Student: The site on this target, a putative pterin-4-alpha-carbinolamine dehydratase from Aeromicrobium, features a tryptophan on a strand beside a helix. The design is a 70-residue minibinder.

Target sequence: MGTRDGWDVSDEALTKTYEFDDFRAAIDFMSRASERIDELDHHPEWTNVYNRVEVRLQSHDVGRVTERDERLAEVLDACASGRTVEPELDTFGHDPADVRRWGVENGLLDDESAPLDQETFTAYHEAALGPR

Starting binder: PNPFGVTFAEAMQMVAERAYLLQEQYGIREEDLIVTLRWDREGPSMEVNGVVFDLEEMQRLLEELRRRAQ

Predicted structure:
Amino acid sequence: MGTRDGWDVSDEALTKTYEFDDFRAAIDFMSRASERIDELDHHPEWTNVYNRVEVRLQSHDVGRVTERDERLAEVLDACASGRTVEPELDTFGHDPADVRRWGVENGLLDDESAPLDQETFTAYHEAALGPR
Amino acid sequence: PNPFGVTFAEAMQMVAERAYLLQEQYGIREEDLIVTLRWDREGPSMEVNGVVFDLEEMQRLLEELRRRAQ
């Protein structure tokens, strides 16, 4: 079993336990991360016990660890640390640089350092298609 | 699209609210709360201190919460 930035790695799963100051902090992390999880459409098994969040990642369709689990692990670590993360998104084939600039111009992103998200790519794509 | 009518974020909100309610109603201390959220091919499944919710119950609870928020 290997370790990857605090994750215990096996063929079957990635596991990690996060510790926070208290129960509310742990739930706050889970709530913030849940929005990213929905964006990735890849979900953990996790359990909160007081200030801890015990996480197990596996791709249930194949019963083992895949790249989707590794990406989710990176996203969860970023949420726990407050870092910006850019999940793998459906780009519709658009250049992320164009989407980022458009997102800032249109008020979807605060500035050019903000993380891209599926909402911005989708909005850009819909705008590129035009009305109708 | 979400085929279950409940997002992970919505399920997490419901389970957190249920945990706080159990704390208030039964005096369960924060250190004794156990909150689990799972998601598999059949959708989300949540549990607070051994109380398991299936997808149909989650959908009903979510509709009630949305109605109250209006």

Tutor: The binder lays its first strand along the target's Trp46 to Asn48, while its first helix covers the target's Phe23 to Asp38. All structures here are computed, and each change's effect on binding is calculated rather than measured.

Student: What do Phe8Trp and Leu37Pro do to the binder?

Tutor: They are predicted to diminish binding. Phe8, on the first helix, fills a pocket of target residues Ser34, Ile37, His43, Pro44 and Trp46. Tryptophan hydrogen-bonds to His43 but loses Pro44, Trp46 and a backbone bond to Asp38. On the strand, proline lacks the amide hydrogen for pairing, and Leu37's backbone bond to Trp46 disappears. Either could be responsible.

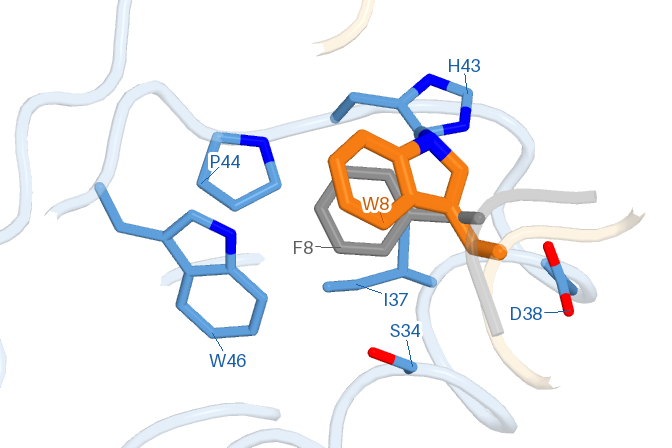
Phe8Trp near target Ile37, His43 and Trp46, with the old side chain gray, the new one orange and target residues blue. The close-ups each come from a single predicted structure, whose polar contacts are dashed; the description keeps to bonds found in a majority of the models.

Student: And Glu30Asp with Ile34Thr, in the binder's loop?

Tutor: Predicted affinity holds steady. Aspartate keeps glutamate's contacts with target Phe23 and Tyr50, while threonine only grazes Val49, where isoleucine rested. The starting design remains the current lead.

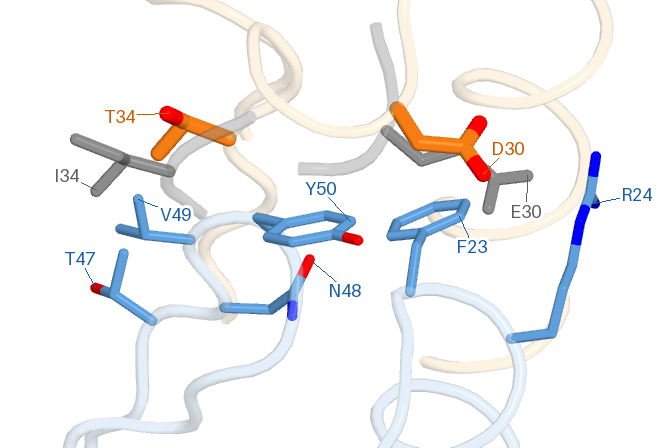
Glu30Asp and Ile34Thr near target Phe23, Val49 and Tyr50.

Student: Suppose Ile34Thr comes with Met12Gln.

Tutor: Predicted affinity increases, and both replacements enter the current lead. Met12, on the helix, lay against target Met30, Ser34 and Trp46. Glutamine gives up Ser34 but adds a hydrogen bond to Trp46, while Thr34 touches Val49. That bond is a plausible cause, though the glutamine is not tested alone.

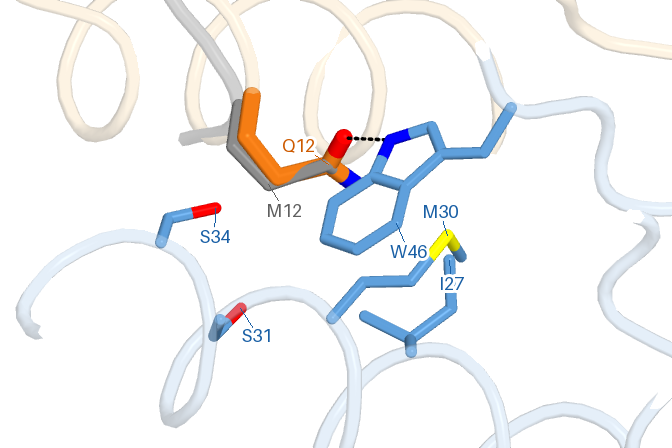
Met12Gln near target Met30, Ser34 and Trp46.

Student: What about Gln12Met plus Glu31Tyr?

Tutor: This candidate is predicted to diminish binding. Methionine touches target Ile27, Met30 and Ser34 but leaves Trp46, and the loop tyrosine meets Tyr50 as glutamate did. That fits a useful bond from Gln12, without proving it.

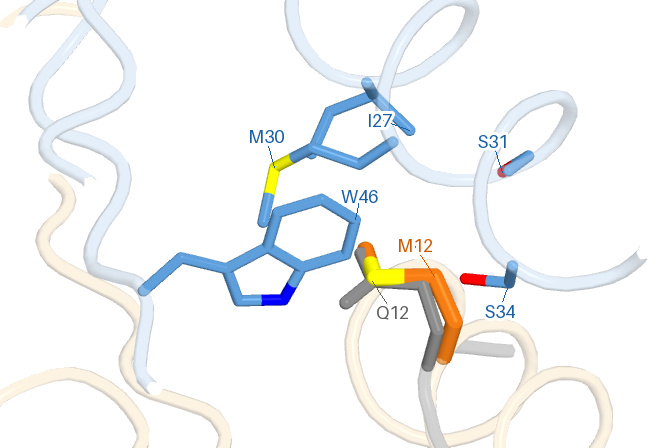
Gln12Met near target Ile27, Met30 and Trp46.

Student: Leu37Lys by itself?

Tutor: Predicted affinity decreases. Lysine keeps the backbone bond and lies against target Trp46, but the binder's Gln12 loses its hydrogen bond to that ring. A long, charged side chain may disturb this corner.

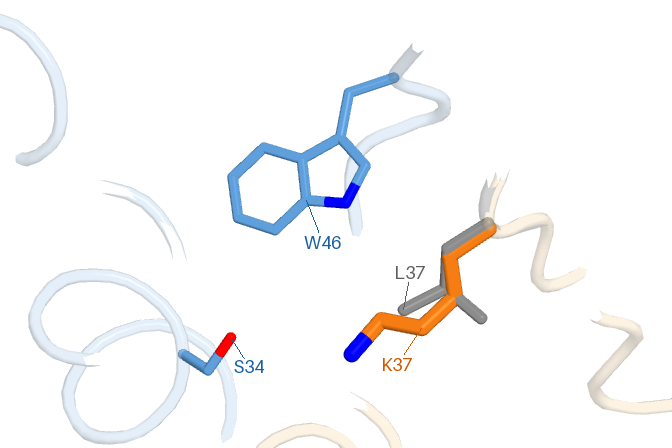
Leu37Lys near target Ser34 and Trp46.

Student: How does Phe8Asn with Leu37Val fare?

Tutor: It is predicted to diminish binding. Asparagine hydrogen-bonds to target Asp38 and His43 but no longer reaches Pro44 or Trp46. Valine touches Trp46 without the backbone bond, and the binder's Gln12 loses its bond too. The new polar contacts apparently cannot cover these losses.

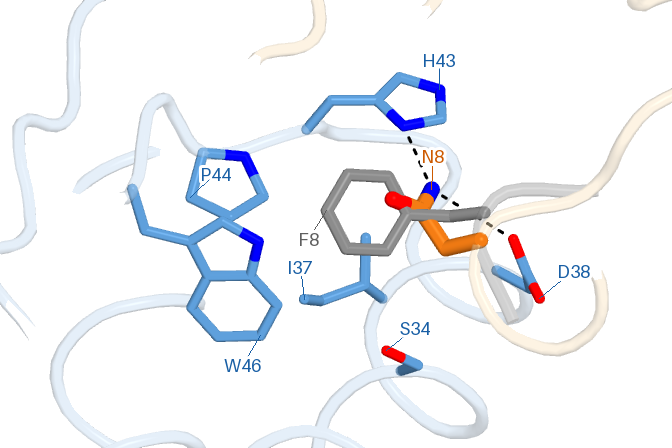
Phe8Asn near target Asp38, His43 and Trp46.

Student: Gln12Tyr and Glu30Leu?

Tutor: Predicted affinity decreases sharply. Tyrosine abandons target Trp46 for Ile27 and Ser31, bonding to Ile27's backbone, so the ring may be too bulky for glutamine's place. Leucine retains the contacts with target Phe23 and Tyr50, though removing a charge could also matter.

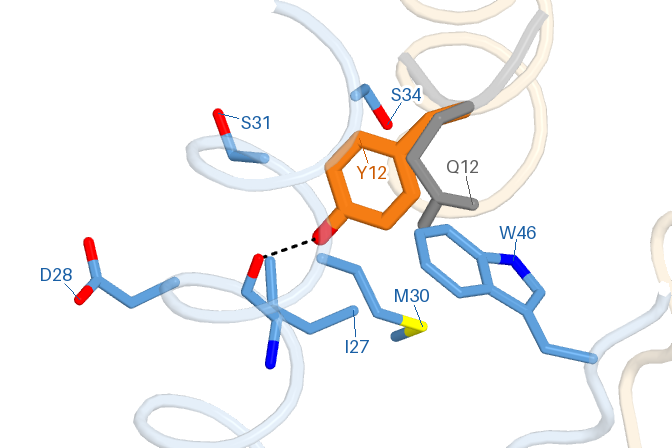
Gln12Tyr near target Ile27, Ser31 and Trp46.

Student: What happens with Phe8Met and Leu33Glu?

Tutor: The pair is predicted to diminish binding. Methionine preserves most of phenylalanine's contacts but misses target Trp46, suggesting that a flexible chain fills the pocket less well. Loop position 33 only brushes target Asn48 to Tyr50 either way, but its new charge may contribute.

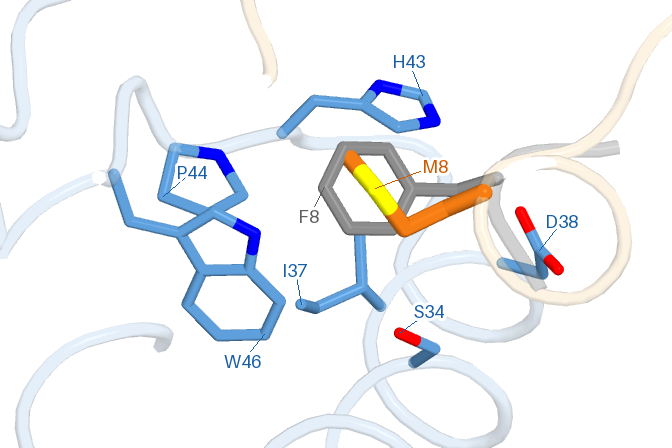
Phe8Met near target Ile37, Pro44 and Trp46.

Student: Take Thr7Val, Ala9Ser and Ala16Arg together.

Tutor: Predicted affinity decreases greatly, and no reliable bound arrangement emerges. Previously, Thr7 skimmed target Asp38, Ala9 touched Ser34 and Ala16 sat against Ile27. Arginine might crowd that last hydrophobic contact, but there are no trustworthy new contacts to check.

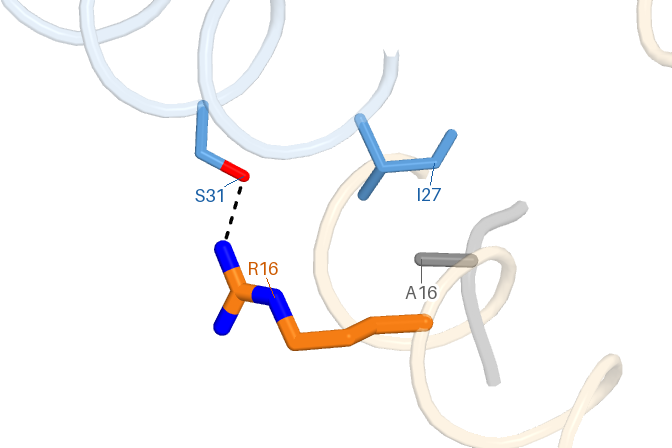
Ala16Arg near target Ile27 and Ser31.

Student: And Phe8Tyr with Leu33Met?

Tutor: They are predicted to diminish binding. Tyrosine keeps all of phenylalanine's contacts and adds hydrogen bonds to target Trp46 and the Pro44 backbone. Methionine gains target Phe23 and a backbone bond to Tyr50, while the binder's Thr34 loses Val49. The contacts don't readily explain this result, though burying a hydroxyl can be costly.

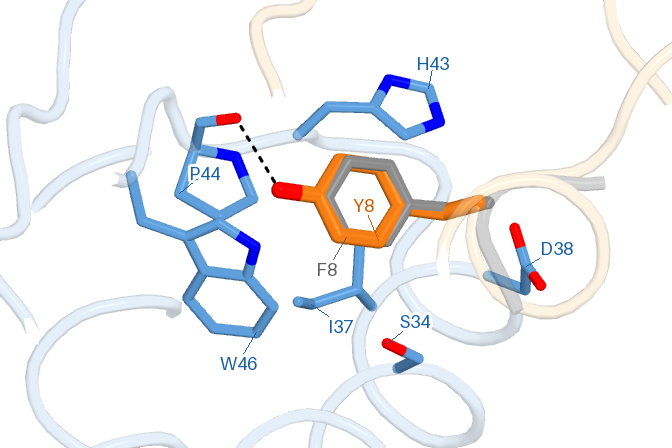
Phe8Tyr near target Pro44 and Trp46.

Student: Val51Lys, on the binder's third strand?

Tutor: Predicted affinity is essentially unchanged. Neither side chain makes lasting contact with the target.

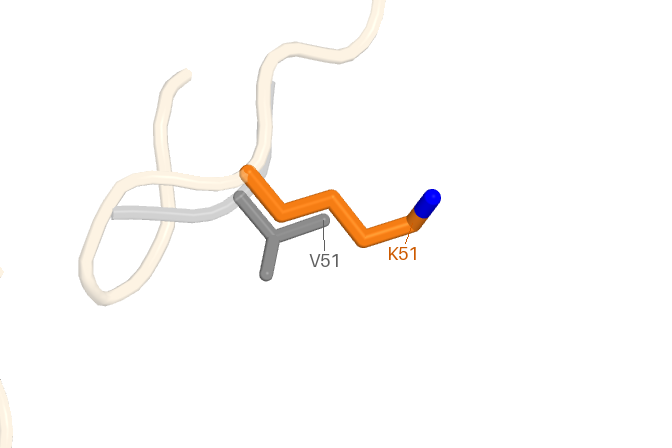
Val51Lys, with no target residue near enough to draw.

Student: Gln13Glu and Gln23Leu, on the first helix?

Tutor: They are predicted to leave binding about the same. Leucine settles against target Phe23, which glutamine hardly reached, and position 13 stays out of contact. Neither replacement is kept.

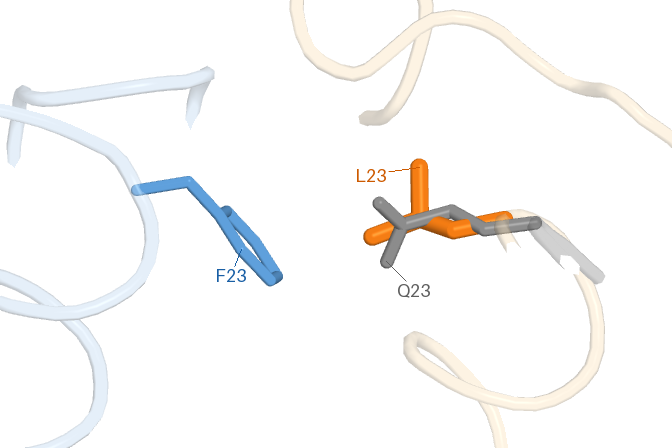
Gln23Leu near target Phe23.

Student: What does Leu37His do?

Tutor: Predicted affinity decreases. Histidine maintains the backbone bond and touches target Trp46. Elsewhere, the binder's Thr34 loses Val49 while its Leu33 gains Phe23 and Tyr50. As with lysine, strand pairing survives, so leucine's shape or hydrophobicity probably matters too.

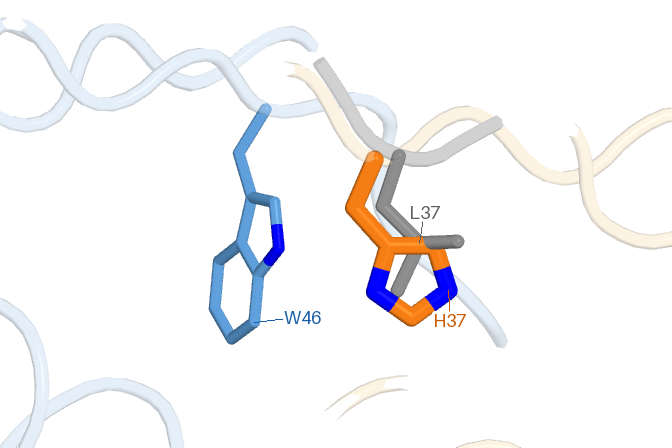
Leu37His near target Trp46.

Student: Ala9Thr?

Tutor: Predicted affinity stays level. Threonine keeps alanine's backbone bond to target Asp38 and adds hydrogen bonds to Asp38 and the Ser34 backbone. These may merely replace bonds to water.

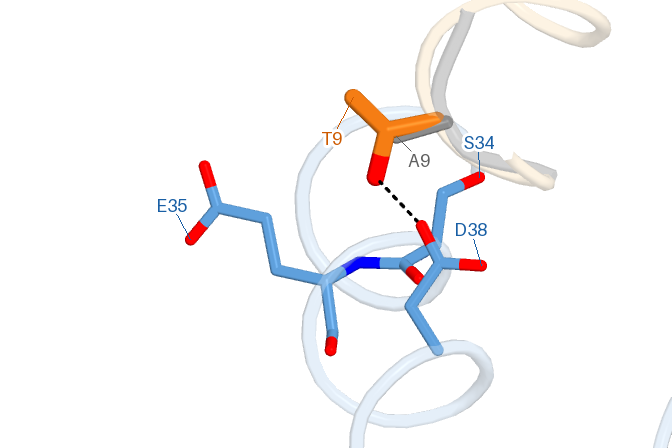
Ala9Thr near target Ser34 and Asp38.

Student: Ala19Gln?

Tutor: It is predicted to boost binding and joins the current lead. From the helix, alanine scarcely reached target Phe23. Glutamine lies against that ring and hydrogen-bonds to target Asn48, so its length and amide tip both appear useful. As a lone replacement, it earns the credit.

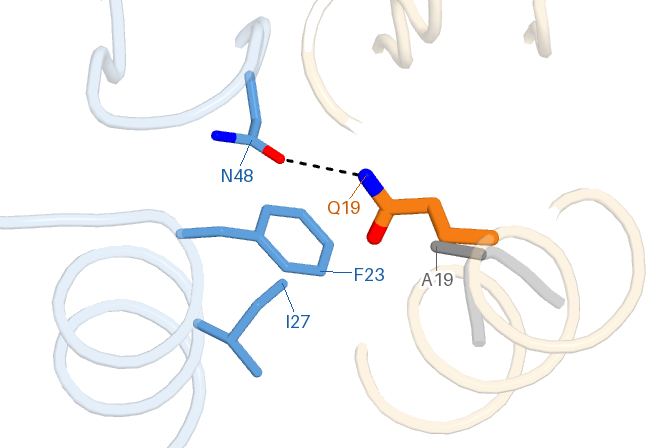
Ala19Gln near target Phe23 and Asn48.

Student: Leu37Ala with Trp39Asn, on the pairing strand?

Tutor: Predicted affinity decreases steeply. Alanine keeps the backbone bond to target Trp46. Asparagine still touches His43 but loses tryptophan's backbone bond to His60, and the binder's Arg38 loses its salt bridge to Glu45. Shrinking two large side chains may loosen the strand.

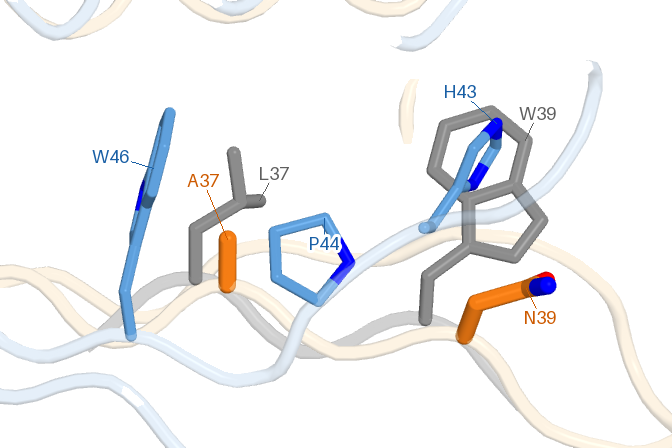
Leu37Ala and Trp39Asn near target His43, Pro44 and Trp46.

Student: What about Pro1Ser, Gln13Arg and Gln23Leu?

Tutor: This candidate is predicted to boost binding and becomes the current lead. Serine brushes target Glu119, which proline did not, and leucine again covers Phe23. The binder's Thr36 gains packing against Thr47, while its Trp39 loses the His60 bond. Arginine has no steady contact, though its charge might suit this acidic target. Gln23Leu brought no gain alongside Gln13Glu, so the credit cannot be assigned.

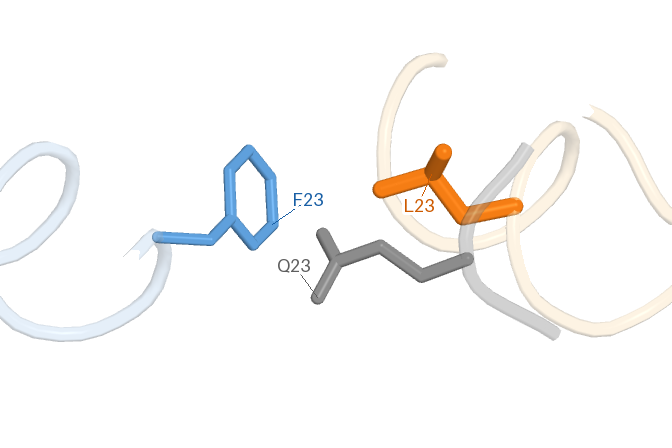
Gln23Leu near target Phe23.

Student: Which design is best overall?

Tutor: That one, carrying Pro1Ser, Met12Gln, Gln13Arg, Ala19Gln, Gln23Leu and Ile34Thr. Its predicted affinity is far above the start's, and its interface is modelled with confidence.

Final binder: SNPFGVTFAEAQRMVAERQYLLLEQYGIREEDLTVTLRWDREGPSMEVNGVVFDLEEMQRLLEELRRRAQ

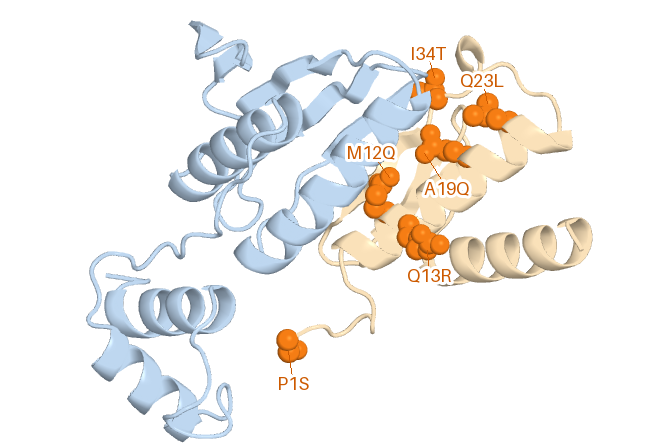
The final complex, with the target pale blue, the binder pale orange and side chains that differ from the start as orange spheres.

Student: So what does this target want?

Tutor: On the binder's helix, the predictions favor phenylalanine at 8 for the pocket by target Trp46, glutamine at 12 bonding to that ring, and glutamine at 19 spanning target Phe23 and Asn48. The binder's Tyr20 and Leu23 also cover Phe23, and alanine at 16 fits against Ile27. On the strand, they favor Val35 and Leu37 pairing with the target's backbone, Thr36 bonding to Thr47, Arg38 meeting Glu45 and Trp39 against His43.

They argue against replacing Leu37, especially with polar side chains. Changes to Phe8, bulk at 12 or 16, and shrinking Trp39 also look risky, although each is seen only in combination. Extra hydrogen bonds alone do not guarantee higher predicted affinity.